A phenylalanine sits in a loop near the C-terminus of Immunity protein 10 from Streptomyces, between two prolines and just past an aspartate. This loop, the strand after it and a nearby helix form the site for a designed nanobody. All structures and changes in binding here are computed, and none was confirmed by measurement.

Target sequence: MSNAVNRPEWLVRVVAVQENVPDSCFIVGIAEDEYGEGRYLTLQSGLEEPGEQERRLGLDSYCVVNETGGVHYGGIESVALSADQISFRFTSEAVGALSLPDQEMTLDIAPGSDVQNLRDGLRRVLTYGNPDKFPAELHI

Starting nanobody: QVQLVESGGGLVQAGGSLRLSCAASGFTFSISLMAWYRQAPGKEREWVAAIIGDDDITKYADSVKGRFTISRDNAKNTVYLQMNSLKPEDTAVYYCYVKTKDEYWGQGTQVTVSA

Folding the sequences together gives this model.
């Protein structure tokens, strides 16, 4: 395997896809550590389509949250998912907000992970709300 | 280079139907976000329908949900908008749209719905 400059791409060991009804949100998460000690990426949306206030405030899309404490609405340009790997391309704005080392991120997925559930969750969360913030390309 | 050419607009009575087509080239058609927008005189351009991904996830604006259907034919590199139960408020220029690294727009096709 070639050594990308930034070898420290991490392994997805945890996949979580769930509705959090008390907080009225849908969550798709991937993480390297099941106890929350490492890197993660969480995509969140509402359970219902955004209302007028959300649209006015720019809260009419998924948001991305990671271990750096960054939060960014939208910002994913493309996603590709296979049985053993997930790749993202982020906008420049999202890279800044999430303190990412690169616009492109490719992660291996641990064998036995629930990739079908991840696929279904990504399809839902990434197409929440206004298409202006949907990815330009989805290969999932 | 991305090219988008719309067709299928025209004059139709309220309650009628039209099908718009957008022939597309110059990008990876089958996985890309494509959409229809419309702009009525004196109003801002607004999103109408979108299709994205290799299994054609579709989304619609509330004002057209249940009446309009977006689809695409990857063999013909063409996206369609089937418009049923048309209302006078659907009168607008309809634009085909694709998002790659940049945004691209067709030149538009006029749809006029008479009472």
């Amino acid at each position: 395997m070639s050594n990308a400059v930034n070898r420290p791409e991490w392994l997805v060991r945890v996949v979580a896809v769930q509705e959090n009804v008390p907080d009225s949100c849908f969550i798709v998460g991937i993480a390297e550590d099941e106890y929350g000690e490492g890197r993660y990426l969480t995509l969140q949306s509402g359970l219902e389509e955004p209302g007028e206030q959300e649209r006015r405030l720019g809260l009419d899309s998924y948001c991305v949250v990671n271990e750096t404490g960054g939060v960014h609405y939208g910002g994913i340009e493309s996603v590709a998912l296979s049985a053993d790997q997930i790749s993202f391309r982020f906008t420049s704005e999202a890279v800044g907000a999430l303190s990412l080392p690169d616009q492109e991120m490719t992660l291996d997925i641990a064998p036995g992970s629930d990739v079908q559930n991840l696929r279904d969750g990504l399809r839902r969360v990434l197409t929440y709300g206004n298409p202006d913030k949907f990815p330009a390309e989805l290969h999932i | 280079q991305v090219q988008l050419v719309e067709s299928g607009g025209g004059l139709v009575q309220a309650g009628g139907s039209l099908r718009l087509s957008c022939a597309a080239s110059g990008f990876t058609f089958s996985i890309s976000l494509m959409a229809w927008y419309r702009q009525a005189p004196g109003k801002e351009r607004e999103w109408v329908a979108a299709i994205i991904g290799d299994d054609d996830i579709t989304k619609y604006a509330d004002s057209v949900k249940g009446r309009f259907t977006i689809s695409r034919d990857n063999a013909k590199n063409t996206v369609y908008l089937q418009m049923n139960s048309l209302k006078p408020e659907d009168t607008a220029v309809y634009y085909c749209y694709v998002k790659t690294k940049d945004e691209y727009w067709g030149q538009g096709t006029q749809v006029t719905v008479s009472a």

Numbering runs sequentially along each chain, not by an antibody scheme. Each variant is built on the current lead, the best design so far, and its mutations are kept only if it takes that place.

## G53→A

Can the binder's G53, in CDR2, take a methyl group? It only grazes target L138.

Prediction: Affinity falls, and no reliable pose emerges. The backbone here may need glycine's flexibility or small size.

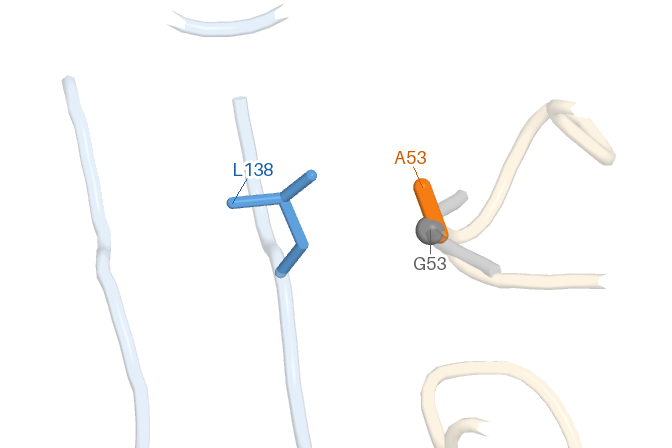
G53→A near target L138, with the old side chain in gray, the new one in orange and target residues in blue. In every panel, a dashed line is a polar contact in that particular model; only those that persist from model to model count as bonds in the text.

## S32→A

Does S32 in CDR1 need its hydroxyl? The serine lightly touches target A136 and E137.

Prediction: Alanine is expected to weaken binding. The pose is too uncertain to show why.

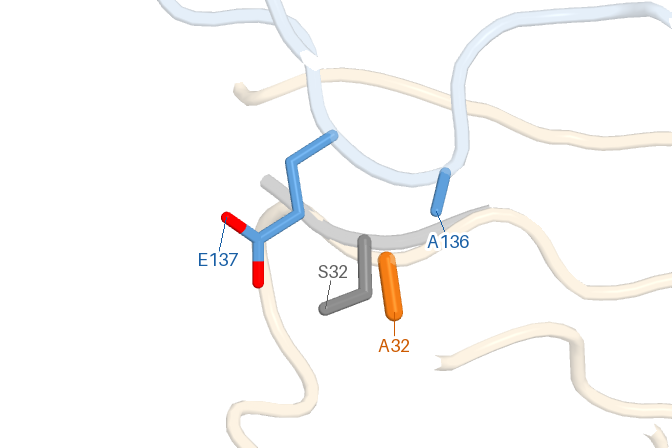
S32→A beside target A136 and E137.

## T58→I/E103→H

What happens when T58 in CDR2 and E103 in CDR3 change together? Neither has a steady contact with the target.

Prediction: The modelled interaction gets stronger, making this the current lead. H103 packs against target D132, while I58 makes no lasting contact. In the binder's framework, Y37 trades its hydrogen bond with the D132 side chain for bonds to that residue's backbone and target N130, and W47 reaches target G129. Removing a negative charge near D132 plausibly helps, though neither mutation is tested alone.

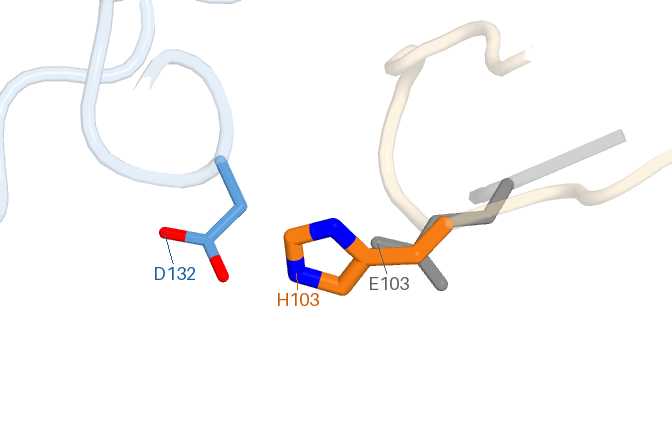
E103→H beside target D132.

## I57→V

Would a shorter side chain serve in CDR2, where I57 rests against the target's helix at R123?

Prediction: Affinity drops. Valine touches target R123 and T127, but the binder's Y37 and W47 lose their links to N130 and G129. The nanobody may be settling differently against the loop.

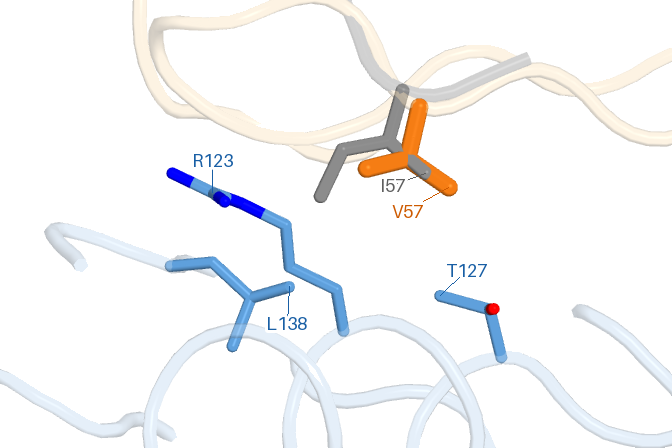
I57→V with target R123, T127 and L138.

## Y97→R

Y97 in CDR3 packs against target D132. How does a positive charge fare there?

Prediction: Arginine is expected to impair binding. It forms a salt bridge with D132, but binder Y37 switches back to that aspartate's side chain, leaving its backbone and N130. The charge pair apparently does not repay the rearrangement.

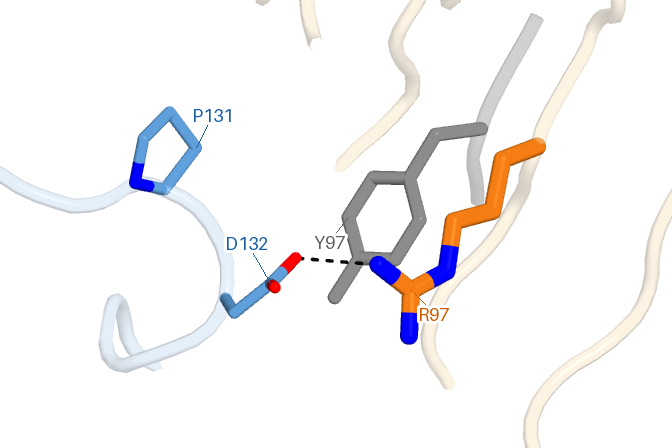
Y97→R near target P131 and D132.

## I57→L/Y97→L

Can leucine stand in for both I57, which contacts target R123, and Y97, which contacts target D132?

Prediction: The modelled interaction gets weaker. L57 meets R123 and T127, but L97 loses steady contact, and binder H103 now hydrogen-bonds to D132. Losing the ring may matter, though either mutation could be responsible.

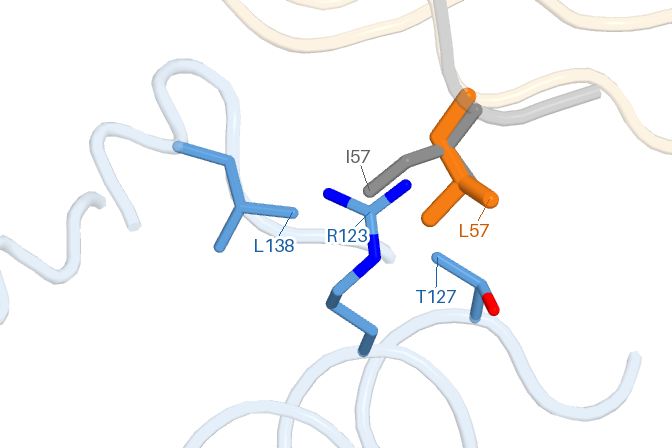
I57→L with target R123, T127 and L138.

## L33→I

Does branching matter at L33 in CDR1? This leucine packs against target P131, F134 and A136, and its backbone hydrogen-bonds to that of A136.

Prediction: Affinity falls. Isoleucine keeps only the F134 contact and loses the backbone bond. It is just as hydrophobic, so shape is the likely difference.

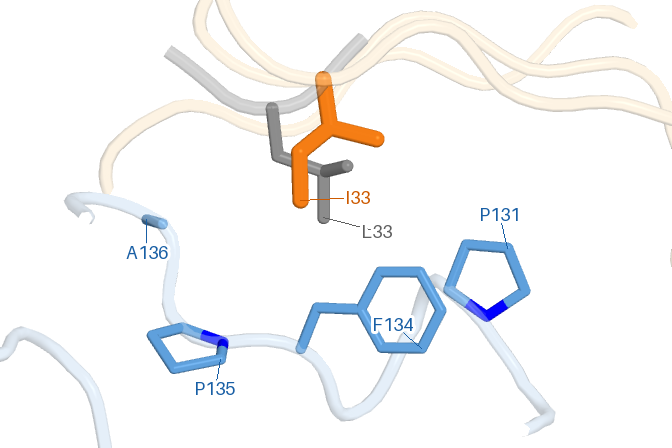
L33→I with target P131, F134, P135 and A136.

## I52→H

Could a polar ring replace I52 in CDR2, which leans on target L138?

Prediction: Binding is expected to weaken sharply, and the model finds no dependable pose. Histidine is probably a poor match for this hydrophobic surface.

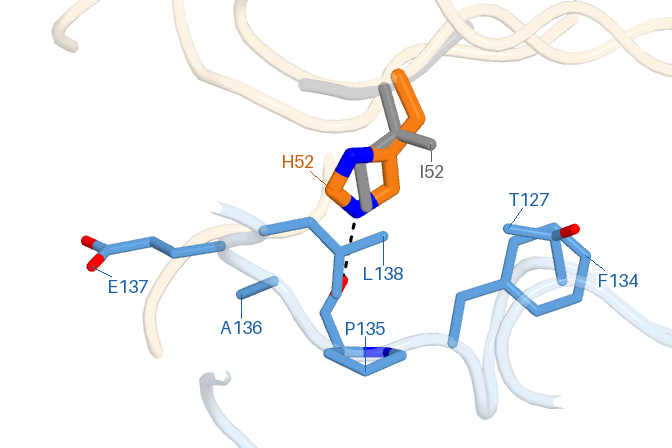
I52→H with target T127, F134 and P135 through L138.

## D54→L/Y97→F

What if two binder positions become less polar? D54 in CDR2 brushes target L138 and H139, while Y97 rests on target D132.

Prediction: The pair is expected to impair binding. L54 only skims L138, F97 hardly reaches D132, and binder Y37 loses its bond to target N130. Tyrosine's hydroxyl may contribute, but the two effects cannot be separated.

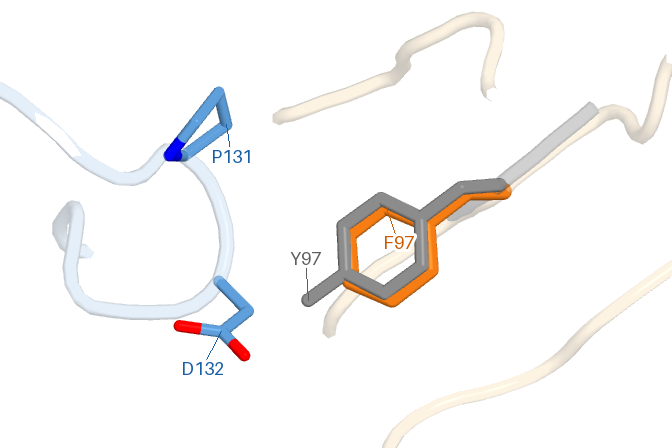
Y97→F near target P131 and D132.

## L33→V/D55→R

How does a smaller residue at 33 combine with a charge reversal in CDR2? L33 covers target P131, F134 and A136, and D55 forms salt bridges with target R119 and R123.

Prediction: The modelled interaction weakens. V33 packs only on A136, and R55 puts a positive charge beside R123. Lost packing and repulsion are both plausible causes.

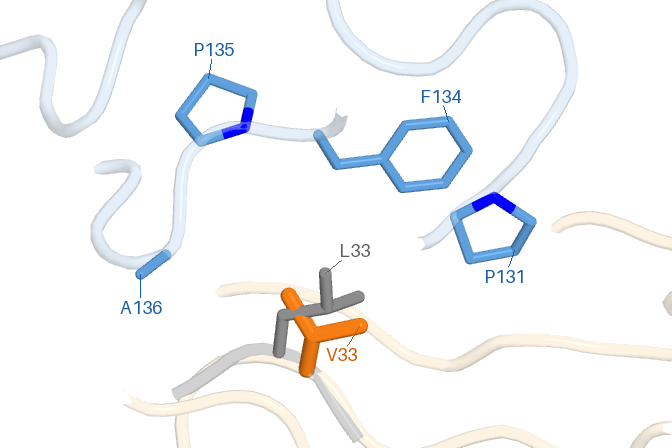
L33→V with target P131, F134, P135 and A136.

## Y97→E

Can an acidic residue take the place of Y97 against target D132?

Prediction: Affinity goes down. E97 sits near a like charge, and binder Y37 loses its bonds to target N130 and the D132 backbone. Repulsion may add to the cost, but arginine causes the same shift, pointing to the loss of tyrosine itself.

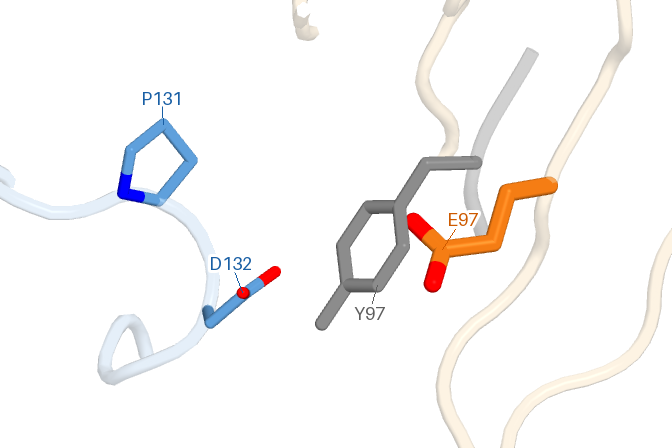
Y97→E near target P131 and D132.

## L33→Q

Would an amide suit the spot where L33 meets target P131, F134 and A136?

Prediction: Affinity falls steeply. Glutamine keeps the A136 contacts and hydrogen-bonds to the backbone of target P135, but no longer packs on P131 or F134. As with isoleucine and valine, incomplete cover of this hydrophobic patch is the likely problem.

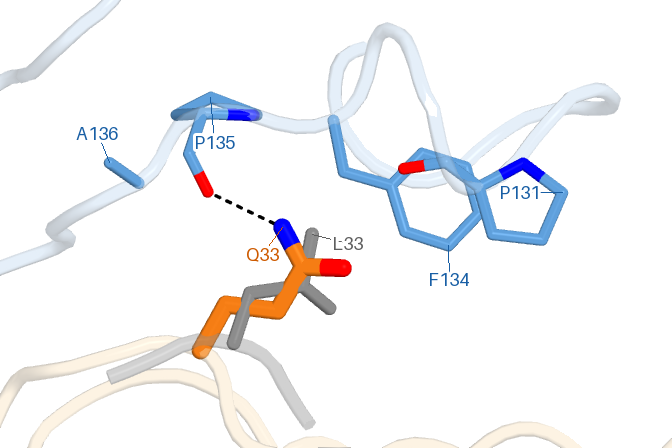
L33→Q with target P131, F134, P135 and A136.

## D54→R

D54 makes only glancing contact with target L138 and H139. What does reversing its charge do?

Prediction: The mutation is expected to weaken binding. Arginine merely grazes L138, while binder Y37 and W47 lose hold of target N130 and G129. The longer side chain seems to find no useful partner.

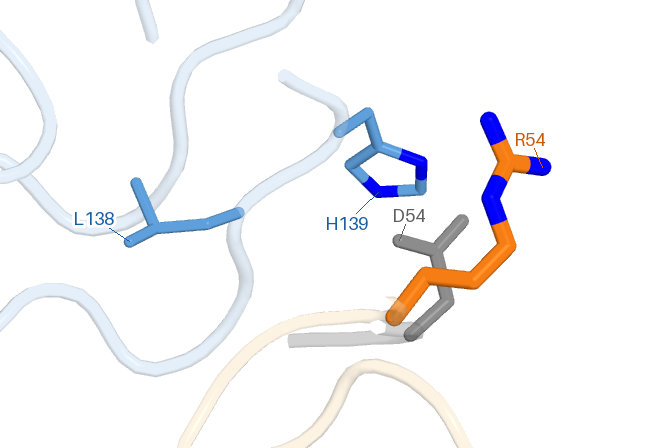
D54→R beside target L138 and H139.

## S32→V

How does a branched, nonpolar residue do in place of S32, which just brushes target A136?

Prediction: Affinity rises, and the variant becomes the current lead. V32 touches target A136 and E137 only lightly, while binder D54 gains packing on target H139. These contacts explain little, but valine may shape CDR1 in a way serine and alanine do not.

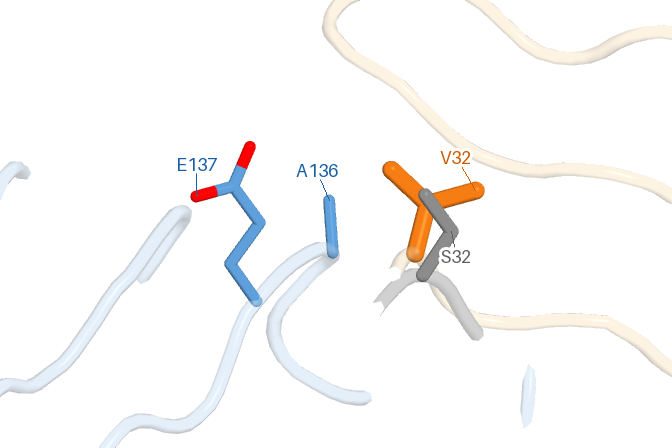
S32→V beside target A136 and E137.

## D54→G

Does position 54 need a side chain? In the current lead, D54 packs on and hydrogen-bonds to target H139, and its backbone pairs with target L138.

Prediction: Glycine is expected to improve binding, and this variant takes the lead. G54 itself makes little contact, but binder I52 gains packing on target F134 and E137, and G53 adds a backbone bond to target A136. Glycine probably lets CDR2 lie along the target's strand more comfortably than aspartate, leucine or arginine would.

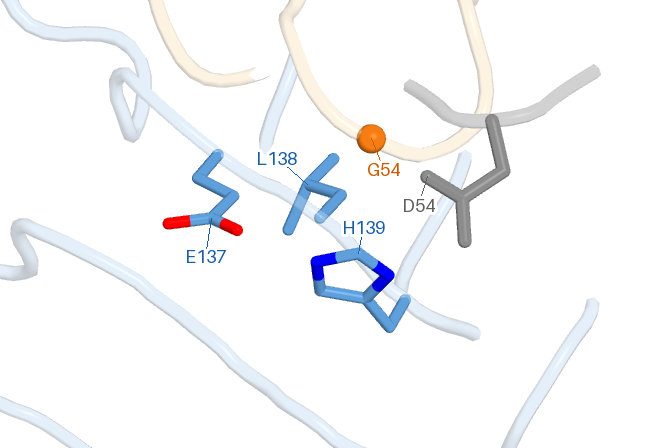
D54→G with target E137, L138 and H139.

## G53→N/Y97→I

Can asparagine and isoleucine fill these positions? G53 now pairs with the backbone of target A136 and L138, and Y97 still packs on target D132.

Prediction: The modelled interaction gets much weaker, with no trustworthy pose. Other substitutions at each position also lower predicted affinity, so both may contribute.

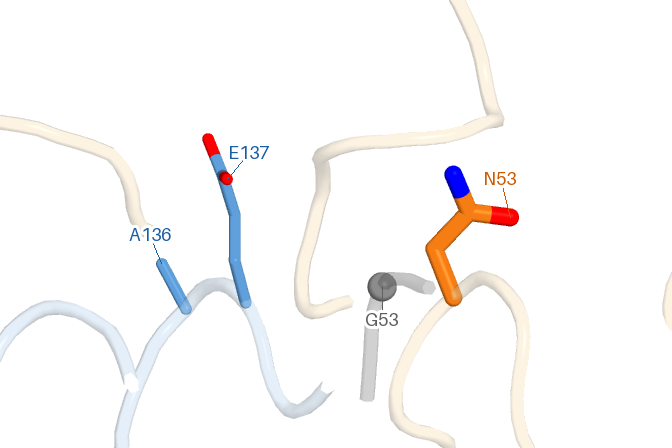
G53→N beside target A136 and E137.

## G53→L/G54→D

What if both glycines gain side chains? G53 bonds to the backbone of target A136 and L138, while G54 skims target E137, L138 and H139.

Prediction: Affinity drops sharply. Neither new residue holds a steady contact, and binder L33 loses target A136. Restoring D54 undoes an earlier gain, and leucine probably disrupts the backbone pairing as well.

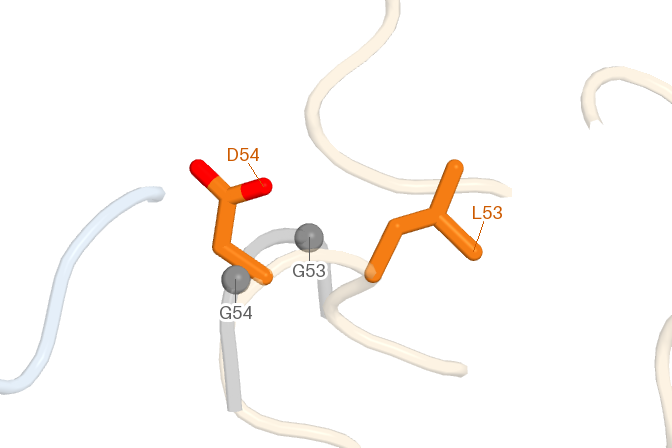
G53→L/G54→D, with the old binder laid onto the new pose and no target residue close enough to draw.

## What the target wants

The best design carries S32→V/D54→G/T58→I/E103→H. Its predicted binding is far stronger than that of the starting nanobody, and its interface is modelled with confidence.

Best design: QVQLVESGGGLVQAGGSLRLSCAASGFTFSIVLMAWYRQAPGKEREWVAAIIGGDDIIKYADSVKGRFTISRDNAKNTVYLQMNSLKPEDTAVYYCYVKTKDHYWGQGTQVTVSA

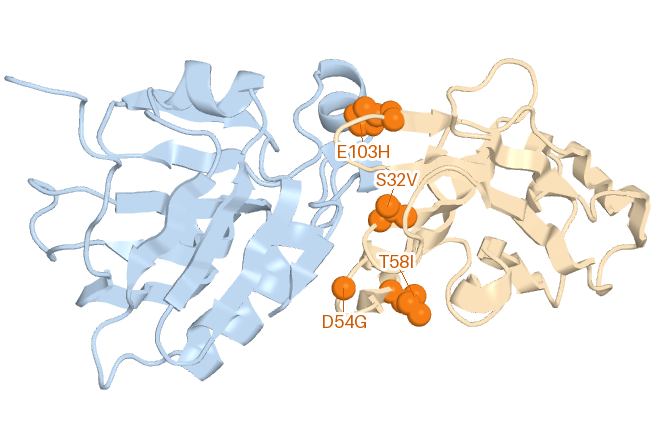
The whole final complex, with the target in pale blue, the binder in pale orange and side chains that differ from the start as orange spheres.

The predictions favor hydrophobic side chains of the right shape: binder L33 over target P131, F134 and A136, I52 against F134 and L138, and I57 against R123. Along the target's strand they favor backbone pairing, with glycines at binder positions 53 and 54 and with D55 bonded to the backbone of L138 and I140. Valine is preferred at binder position 32, despite its light contact.

Around target D132, the favored arrangement has binder Y97 and H103 packing on the aspartate, Y37 and K99 bonding to its backbone, and W47 resting on nearby N130 and P131. The predictions argue against polar substitutions at binder positions 33 and 52, any side chain at 53, bulk at 54 and either charge at 97. A positive charge beside target R123 is also suspect, though it is never tested alone.